Student: What chemical problem does this site pose?

Tutor: The target, a response regulator from an uncultured Tateyamaria species, presents nonpolar helix surfaces beside a strand, with charged residues around them. A binder has to cover the greasy parts without leaving polar groups stranded. Every structure and binding effect here is a computer prediction, not a measurement.

Student: Here are the sequences, each numbered sequentially rather than by an antibody scheme.

Target, possibly one domain of the protein: MSGRKIVLVDDDEAYLAALAGELRGDASVHTFGRVVDCLEFLKQKGENVDIICVDLFMPDVQGVDWQLSGLSTIKQIREIYREDAPVIGVLSGMDAVVHIHTCLKNGADWFIEKRFDVKSVADQLLEKPLQPTAVNA

Starting nanobody: EVQLVESGGGLVQPGGSLRLSCAASGRTTSNMLMGWFRQAPGQEREFVALIDWSDGRTDYSDSAKGRFTISRDNAKNTVYLQMNSLKPEDTGVYFCAAIPLGIIIRPYWGQGTQVTVSS

The two are predicted to dock like this:
Amino acid sequence: MSGRKIVLVDDDEAYLAALAGELRGDASVHTFGRVVDCLEFLKQKGENVDIICVDLFMPDVQGVDWQLSGLSTIKQIREIYREDAPVIGVLSGMDAVVHIHTCLKNGADWFIEKRFDVKSVADQLLEKPLQPTAVNA
Amino acid sequence: EVQLVESGGGLVQPGGSLRLSCAASGRTTSNMLMGWFRQAPGQEREFVALIDWSDGRTDYSDSAKGRFTISRDNAKNTVYLQMNSLKPEDTGVYFCAAIPLGIIIRPYWGQGTQVTVSS
């Protein structure tokens, strides 16, 4: 078994199930369809977490700009962990060029493009070295 | 695997100009973004400008638009940031970034070059 503990937050249930399915057997995976449930889990700090993947576009309220809604989640995760945060990856179906700089400014370590097949995404989540992107304190 | 060397920082008066350079070496690819972020003391790192290495498309922060120009020299694997009409608010450490595109995108950072704008 790998031993990575991976948290996935995405309101797309089919995508969550597919990605978690490719990860299981090699990683311990927790999935959340709602941000509030994910944040409650993380605040317990009952388990060491290696990677948290947050969907960038989670339209869950009417009339709200659904783009970049995951950035608020990233900031809240950083407040829970501060310096000891796991790798925070942003999941996005959009071209990275459009939003990468905003995501990095708001504390994302990795940008993960959902346009690639789920097995390829999972393989990289299992294999890529866990190095935080430089964030000066 | 990607190494970045910045230069061109310094002390300048308000209204002045500086030109930053960042040379990339190691395992580089045409499928990447390069650019600049900056950080003032006590502040979070802030986007300044990016250029898509494959097609030259650029993007700028609101604070940089109209004053800063990012450009590239493909033969030298070097990106430049021309900074004009500098203000004290532009003071900070400017980091070069190389962002190879792929399934999981993780930036590589330079060591930074200090830019100080003061009278």
């Amino acid at each position: 078994m790998s031993g990575r503990k991976i948290v996935l937050v995405d309101d797309d249930e089919a995508y969550l199930a597919a990605l978690a399915g490719e990860l299981r057997g090699d990683a311990s995976v927790h999935t959340f369809g709602r941000v509030v449930d994910c944040l409650e889990f993380l605040k317990q700090k009952g388990e060491n977490v290696d990677i948290i993947c947050v969907d960038l576009f989670m339209p869950d309220v009417q009339g709200v700009d659904w783009q970049l809604s995951g950035l608020s989640t990233i900031k809240q995760i950083r407040e829970i962990y501060r310096e000891d945060a796991p790798v925070i990856g942003v999941l996005s179906g959009m071209d990275a060029v459009v939003h990468i700089h905003t995501c990095l400014k708001n504390g994302a370590d990795w940008f993960i493009e959902k346009r690639f097949d789920v097995k390829s995404v999972a393989d990289q989540l299992l294999e890529k070295p866990l190095q935080p992107t430089a964030v000066n304190a | 695997e990607v190494q970045l060397v910045e230069s061109g920082g310094g002390l300048v008066q308000p209204g002045g100009s500086l030109r930053l350079s960042c040379a990339a070496s190691g395992r580089t690819t045409s499928n990447m973004l390069m650019g600049w972020f900056r950080q003032a003391p006590g502040q979070e790192r802030e986007f300044v400008a990016l250029i898509d290495w494959s097609d030259g498309r650029t993007d700028y922060s609101d604070s940089a638009k109209g004053r800063f120009t990012i450009s590239r020299d493909n033969a030298k694997n070097t990106v430049y940031l021309q900074m004009n009409s500098l203000k004290p608010e532009d003071t900070g450490v400017y980091f070069c970034a190389a962002i190879p595109l792929g399934i999981i995108i993780r930036p590589y950072w330079g060591q930074g070059t200090q830019v100080t704008v003061s009278s």

How do they meet?

Tutor: The binder's CDR3 loop runs along the target's strand, with I103 and I105 making backbone hydrogen bonds to target E113 and F111. Binder L33, F37 and F47 rest on the helix carrying target V97, H101 and L104.

Student: What do the binder edits L50I, D59Y and I103L do?

Tutor: Predicted affinity is lower, and the pose is uncertain. Originally, CDR2's L50 grazes target H101, D59 hydrogen-bonds to it, and I103 packs against target F116, S120, V121 and Q124. Tyrosine's bulk or leucine's different branching may fit poorly, but their effects can't be separated.

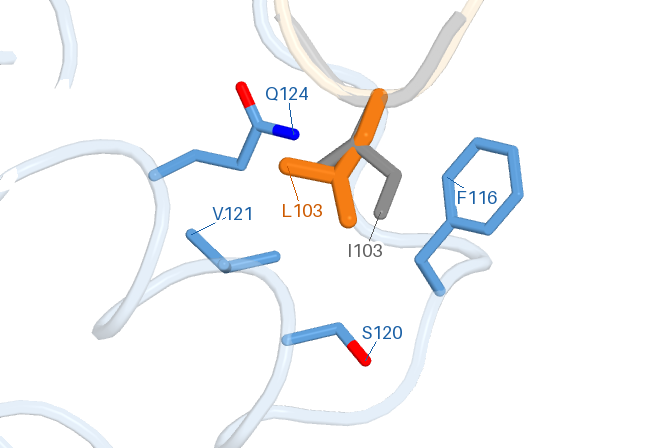
I103L near target F116, S120, V121 and Q124, with the old side chain gray, the new one orange and target residues blue. Only one of the repeated predictions is pictured each time, with dashes for its possible hydrogen bonds; the text goes by what most predictions agree on, which may be fewer bonds.

Student: And D59Q, I103W and I104V?

Tutor: This variant has lower predicted affinity and no reliable pose. Binder I104 sits against target W110, I112, Q124, L125 and K128. Valine may underfill that patch, while tryptophan may crowd the space next door. The start remains the current lead.

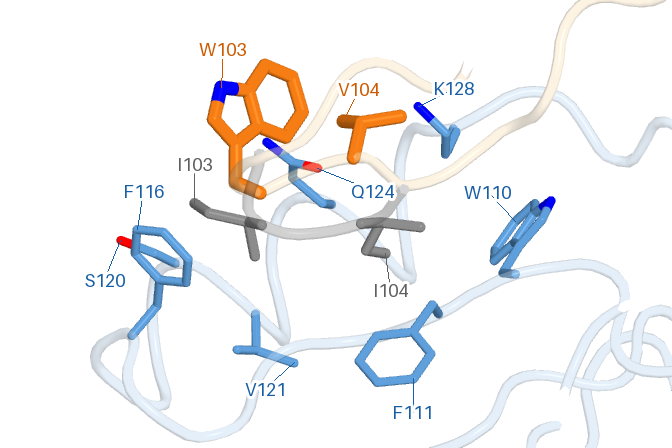
I103W and I104V, laid onto the earlier pose, near target W110, F116, V121 and Q124.

Student: What about G102D and R106P, both in CDR3?

Tutor: Predicted affinity is far higher, so both carry forward. Where glycine only brushed the target, D102 packs on target F116 and hydrogen-bonds through its backbone to Q124. P106 gives up arginine's contacts with target W110, K128 and Q131 and just grazes D109. The pose shifts: binder I103 loses its bond to E113, while binder N31 reaches F116 and L33 reaches A96 and I100. Removing glycine and adding proline both restrict a backbone, which may settle the loop in this arrangement.

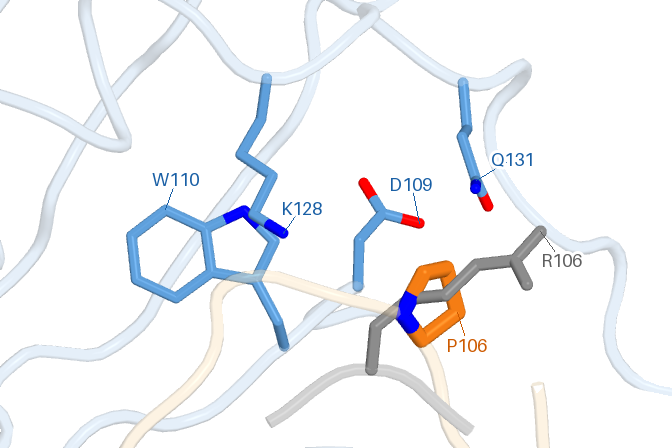
R106P beside target D109, W110, K128 and Q131.

Student: How do D52R, D59T and I105V fare on that design?

Tutor: They give higher predicted affinity and make the new current lead. In CDR2, D52 hardly reached target V97, whereas R52 forms a salt bridge with target E113, packs on M94 and hydrogen-bonds to its backbone. T59 keeps the packing that D59 has on target V97 and V98 in the shifted pose, and an uncharged residue plausibly suits those valines better. V105, like I105, makes only glancing contact. The gain comes despite binder R57 losing a salt bridge to target D95.

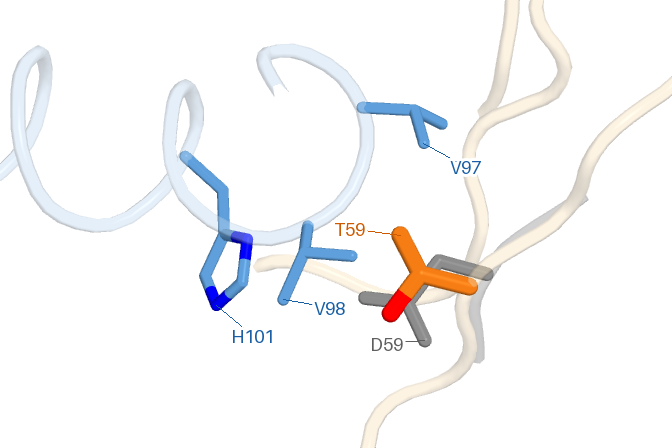
D59T beside target V97, V98 and H101.

Student: What happens with T58L, L101V and D102V?

Tutor: Predicted affinity is far lower, with no dependable pose. Binder T58 is marginal to the interface, but L101 now pairs backbones with target E113, and D102 lies on F116. Consecutive valines, branched close to the backbone, might distort that stretch of CDR3.

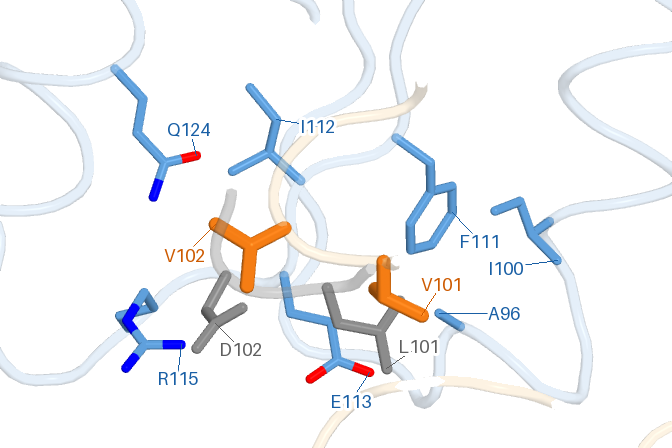
L101V and D102V near target A96, I100, E113 and Q124.

Student: And L33Y with L101I?

Tutor: The pair has far lower predicted affinity, and its placement is unclear. L33, in CDR1, packs on target V97 and I100, where tyrosine may be too large. Isoleucine at binder position 101 again puts a branch beside the backbone that pairs with E113.

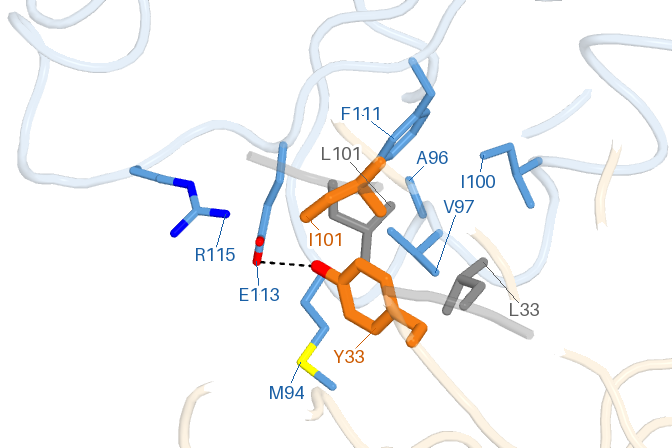
L101I and L33Y near target A96, V97, I100 and E113.

Student: What do T59G and D102N do?

Tutor: They leave predicted affinity far lower. N102 keeps aspartate's contacts, but G59 loses target V98 and only skims V97. Binder R52 trades target M94 for a salt bridge with D95, and L101 stops packing on E113. Lost packing is a plausible cause, though removing the charge at 102 could matter too.

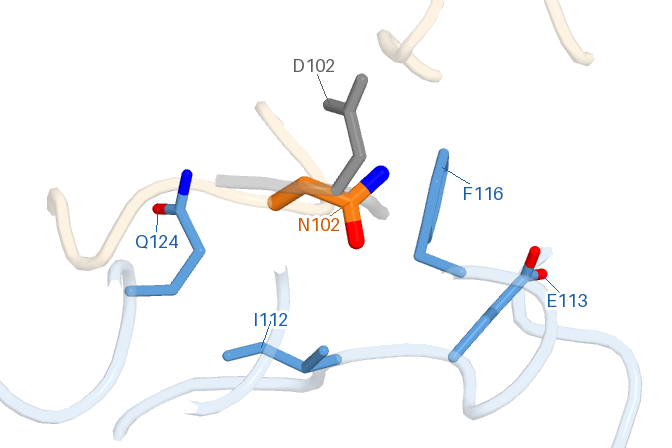
D102N beside target I112, E113, F116 and Q124.

Student: How about L33D, T59S and D102F?

Tutor: Far lower predicted affinity, and the pose can't be trusted. D33 puts a charge where leucine covered target V97 and I100, probably at a cost in shedding water. S59 lacks threonine's methyl for the target valines, and F102 adds considerable bulk near target F116.

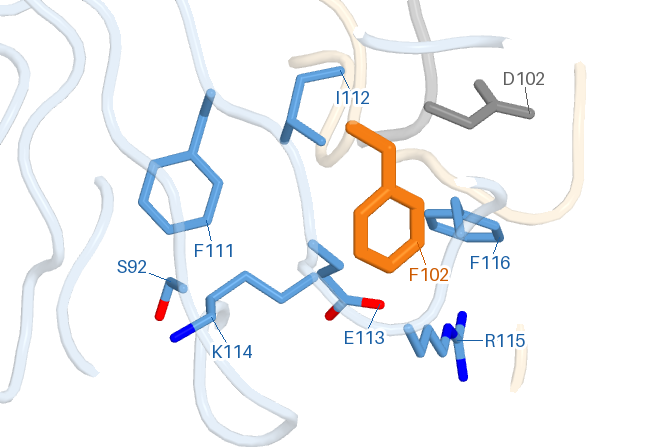
D102F, laid onto the earlier pose, near target I112, E113, R115 and F116.

Student: What about M34L, D102G and I104V?

Tutor: Here predicted affinity is far lower. Binder position 34 has no lasting target contact either way. G102 retains the backbone bond to target Q124 but loses F116, and the shorter V104 no longer reaches L125 or K128. Binder L33 also slips off target I100. The backbone bonds to Q124 survive, which suggests that they need side-chain packing around them.

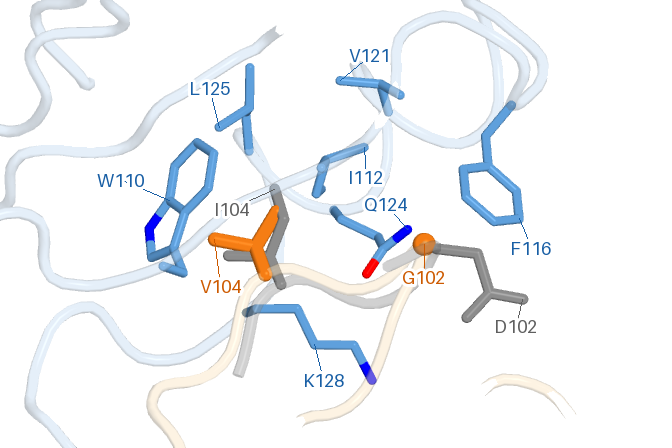
I104V and D102G near target W110, F116, Q124, L125 and K128.

Student: And N31M, R52I and T59M?

Tutor: Predicted affinity comes out far lower, without a convincing pose. Isoleucine cannot replace R52's salt bridge to target E113. The methionines are longer than N31, which lies on target F116, and T59, which lies on the valines, so crowding may contribute.

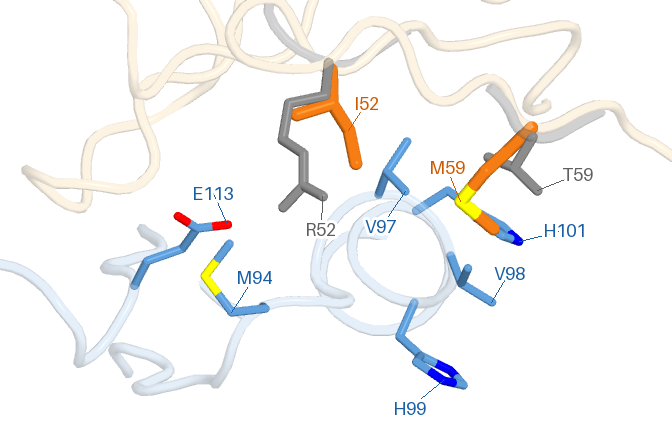
T59M and R52I, laid onto the earlier pose, near target M94, V97, V98 and E113.

Student: What comes of L33V, W53L and L101F?

Tutor: Predicted affinity is higher, and this becomes the current lead. F101 keeps leucine's contacts with target E113 and adds A96 and F116, so its ring seems to fill the space between them. V33 holds target V97 and I100 and gains A96. Position 53 makes no steady contact before or after. Binder R52 leaves M94, and both it and R57 form salt bridges with target D95. Such bridges also appear in variants with lower predicted affinity, so the added packing is the likelier explanation.

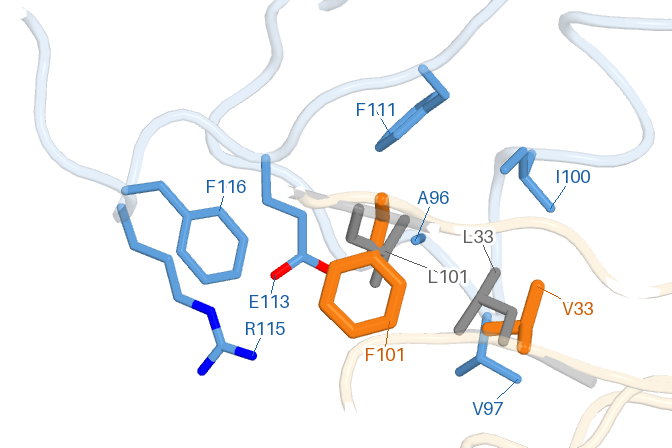
L101F and L33V near target A96, V97, I100, E113 and F116.

Student: How do I103L and P107R compare with that?

Tutor: Their predicted affinity is far lower, and the pose is doubtful. In the current lead, I103 packs on target Q124 and P107 on L104. Arginine brings charge to that nonpolar contact and removes a proline that may hold CDR3 in shape.

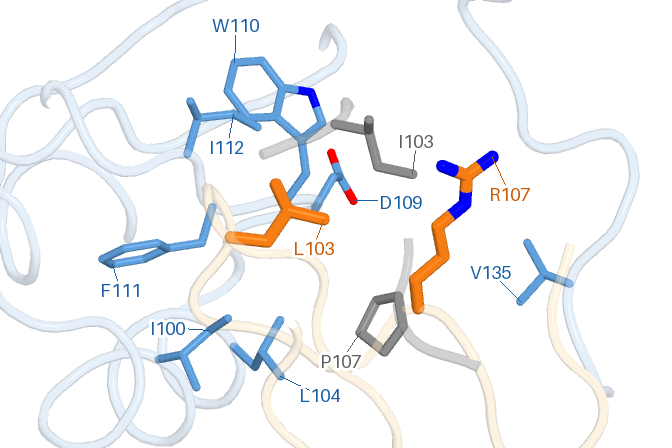
I103L and P107R, laid onto the earlier pose, near target L104, W110 and I112.

Student: And R52D with I103E?

Tutor: That gives far lower predicted affinity and no settled pose. R52 bridges target D95 and E113, despite the positive R115 nearby. Aspartate would face those acids with a like charge, while E103 replaces a nonpolar contact on Q124 with another acid.

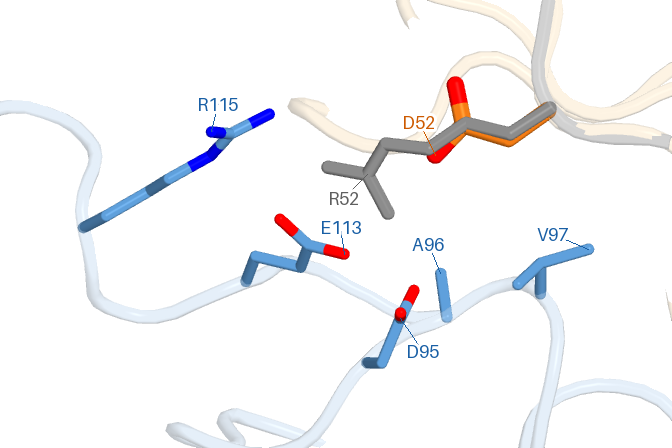
R52D, laid onto the earlier pose, near target D95, E113 and R115.

Student: What about D102G, I103V and P106R?

Tutor: Predicted affinity falls far lower, with the pose unresolved. These undo the earlier CDR3 pair and shorten residue 103. D102's side chain on target F116 goes, as does P106, which now packs on target P132. A looser loop would fit this result, although valine may share the blame.

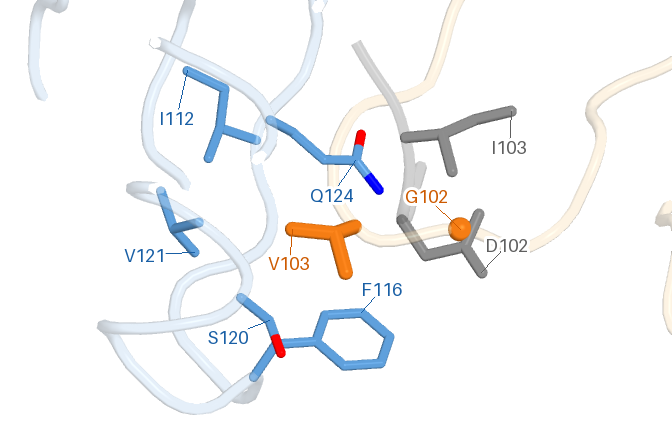
I103V and D102G near target I112, F116, V121 and Q124.

Student: What do T59I, F101D and I103K give?

Tutor: A far lower predicted affinity, with no clear placement. In the current lead, T59 hydrogen-bonds to the backbone of target V97, and isoleucine has no hydroxyl to offer. D101 swaps the ring for an acid beside target E113, probably inviting repulsion, and K103 adds charge at a packing position.

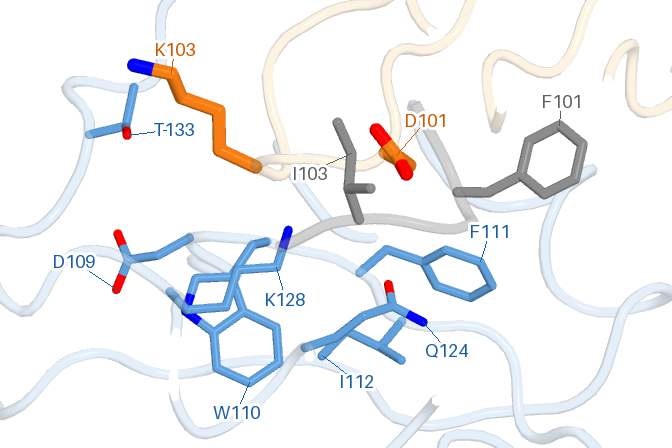
F101D and I103K with target W110, F111, I112 and Q124.

Student: And D102R, I104L and P107L?

Tutor: For these, predicted affinity is far lower and the pose unreliable. R102 is longer than aspartate and opposite in charge. The leucines keep their positions nonpolar, but may not match the fit of I104 on target W110, I112 and L125, or the rigidity of P107.

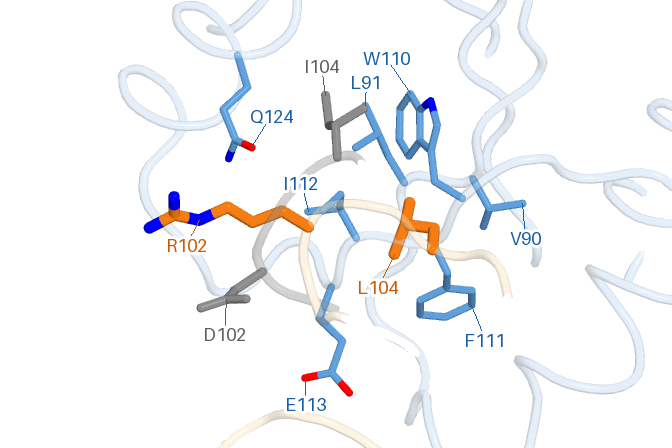
I104L and D102R, laid onto the earlier pose, near target W110, I112, E113 and Q124.

Student: What about V33T, T59L and F101Y?

Tutor: The variant's predicted affinity is far lower, and its pose is uncertain. T33 and Y101 each introduce a hydroxyl where nonpolar side chains covered target A96, while L59 removes the hydroxyl available to V97's backbone. The polar groups may simply be in the wrong places.

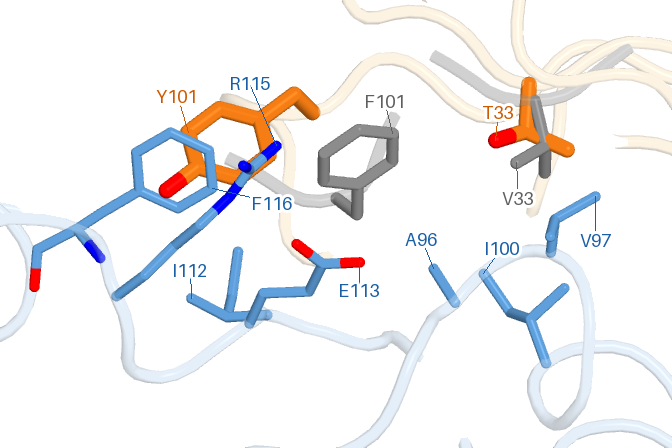
F101Y and V33T, laid onto the earlier pose, near target A96, V97, E113 and F116.

Student: Which design comes out best overall?

Tutor: The one carrying L33V, D52R, W53L, D59T, L101F, G102D, I105V and R106P. Its predicted affinity is far higher than the start's, and its modelled interface is confident.

Its sequence: EVQLVESGGGLVQPGGSLRLSCAASGRTTSNMVMGWFRQAPGQEREFVALIRLSDGRTTYSDSAKGRFTISRDNAKNTVYLQMNSLKPEDTGVYFCAAIPFDIIVPPYWGQGTQVTVSS

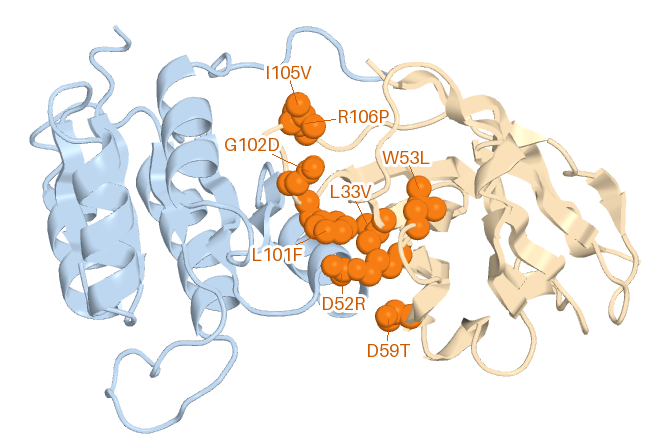
The final complex, with the target pale blue, the binder pale orange and side chains that differ from the start as orange spheres.

Student: So what does this target want from a binder?

Tutor: No edit is tested alone, so each preference is an inference. The predictions favor a CDR3 that pairs backbones with target E113 and hydrogen-bonds to Q124. That loop carries phenylalanine at 101 against A96 and F116, aspartate at 102 on F116, isoleucine at 103 on Q124, and isoleucine at 104 on W110, I112 and L125. Prolines at 106 and 107 rest on target P132 and L104.

Elsewhere, they favor a compact nonpolar residue at binder position 33 over target A96, V97 and I100, and threonine at 59 beside V97. Arginines at 52 and 57 meet target D95, with R52 also reaching E113, while framework F37 and F47 cover H101.

They disfavor acids facing those acidic target residues, polar groups at 33 or 101, and glycine at 59 or 102. Even conservative swaps of I103 or I104 appear only in variants with lower predicted affinity, so shape seems to matter as much as greasiness.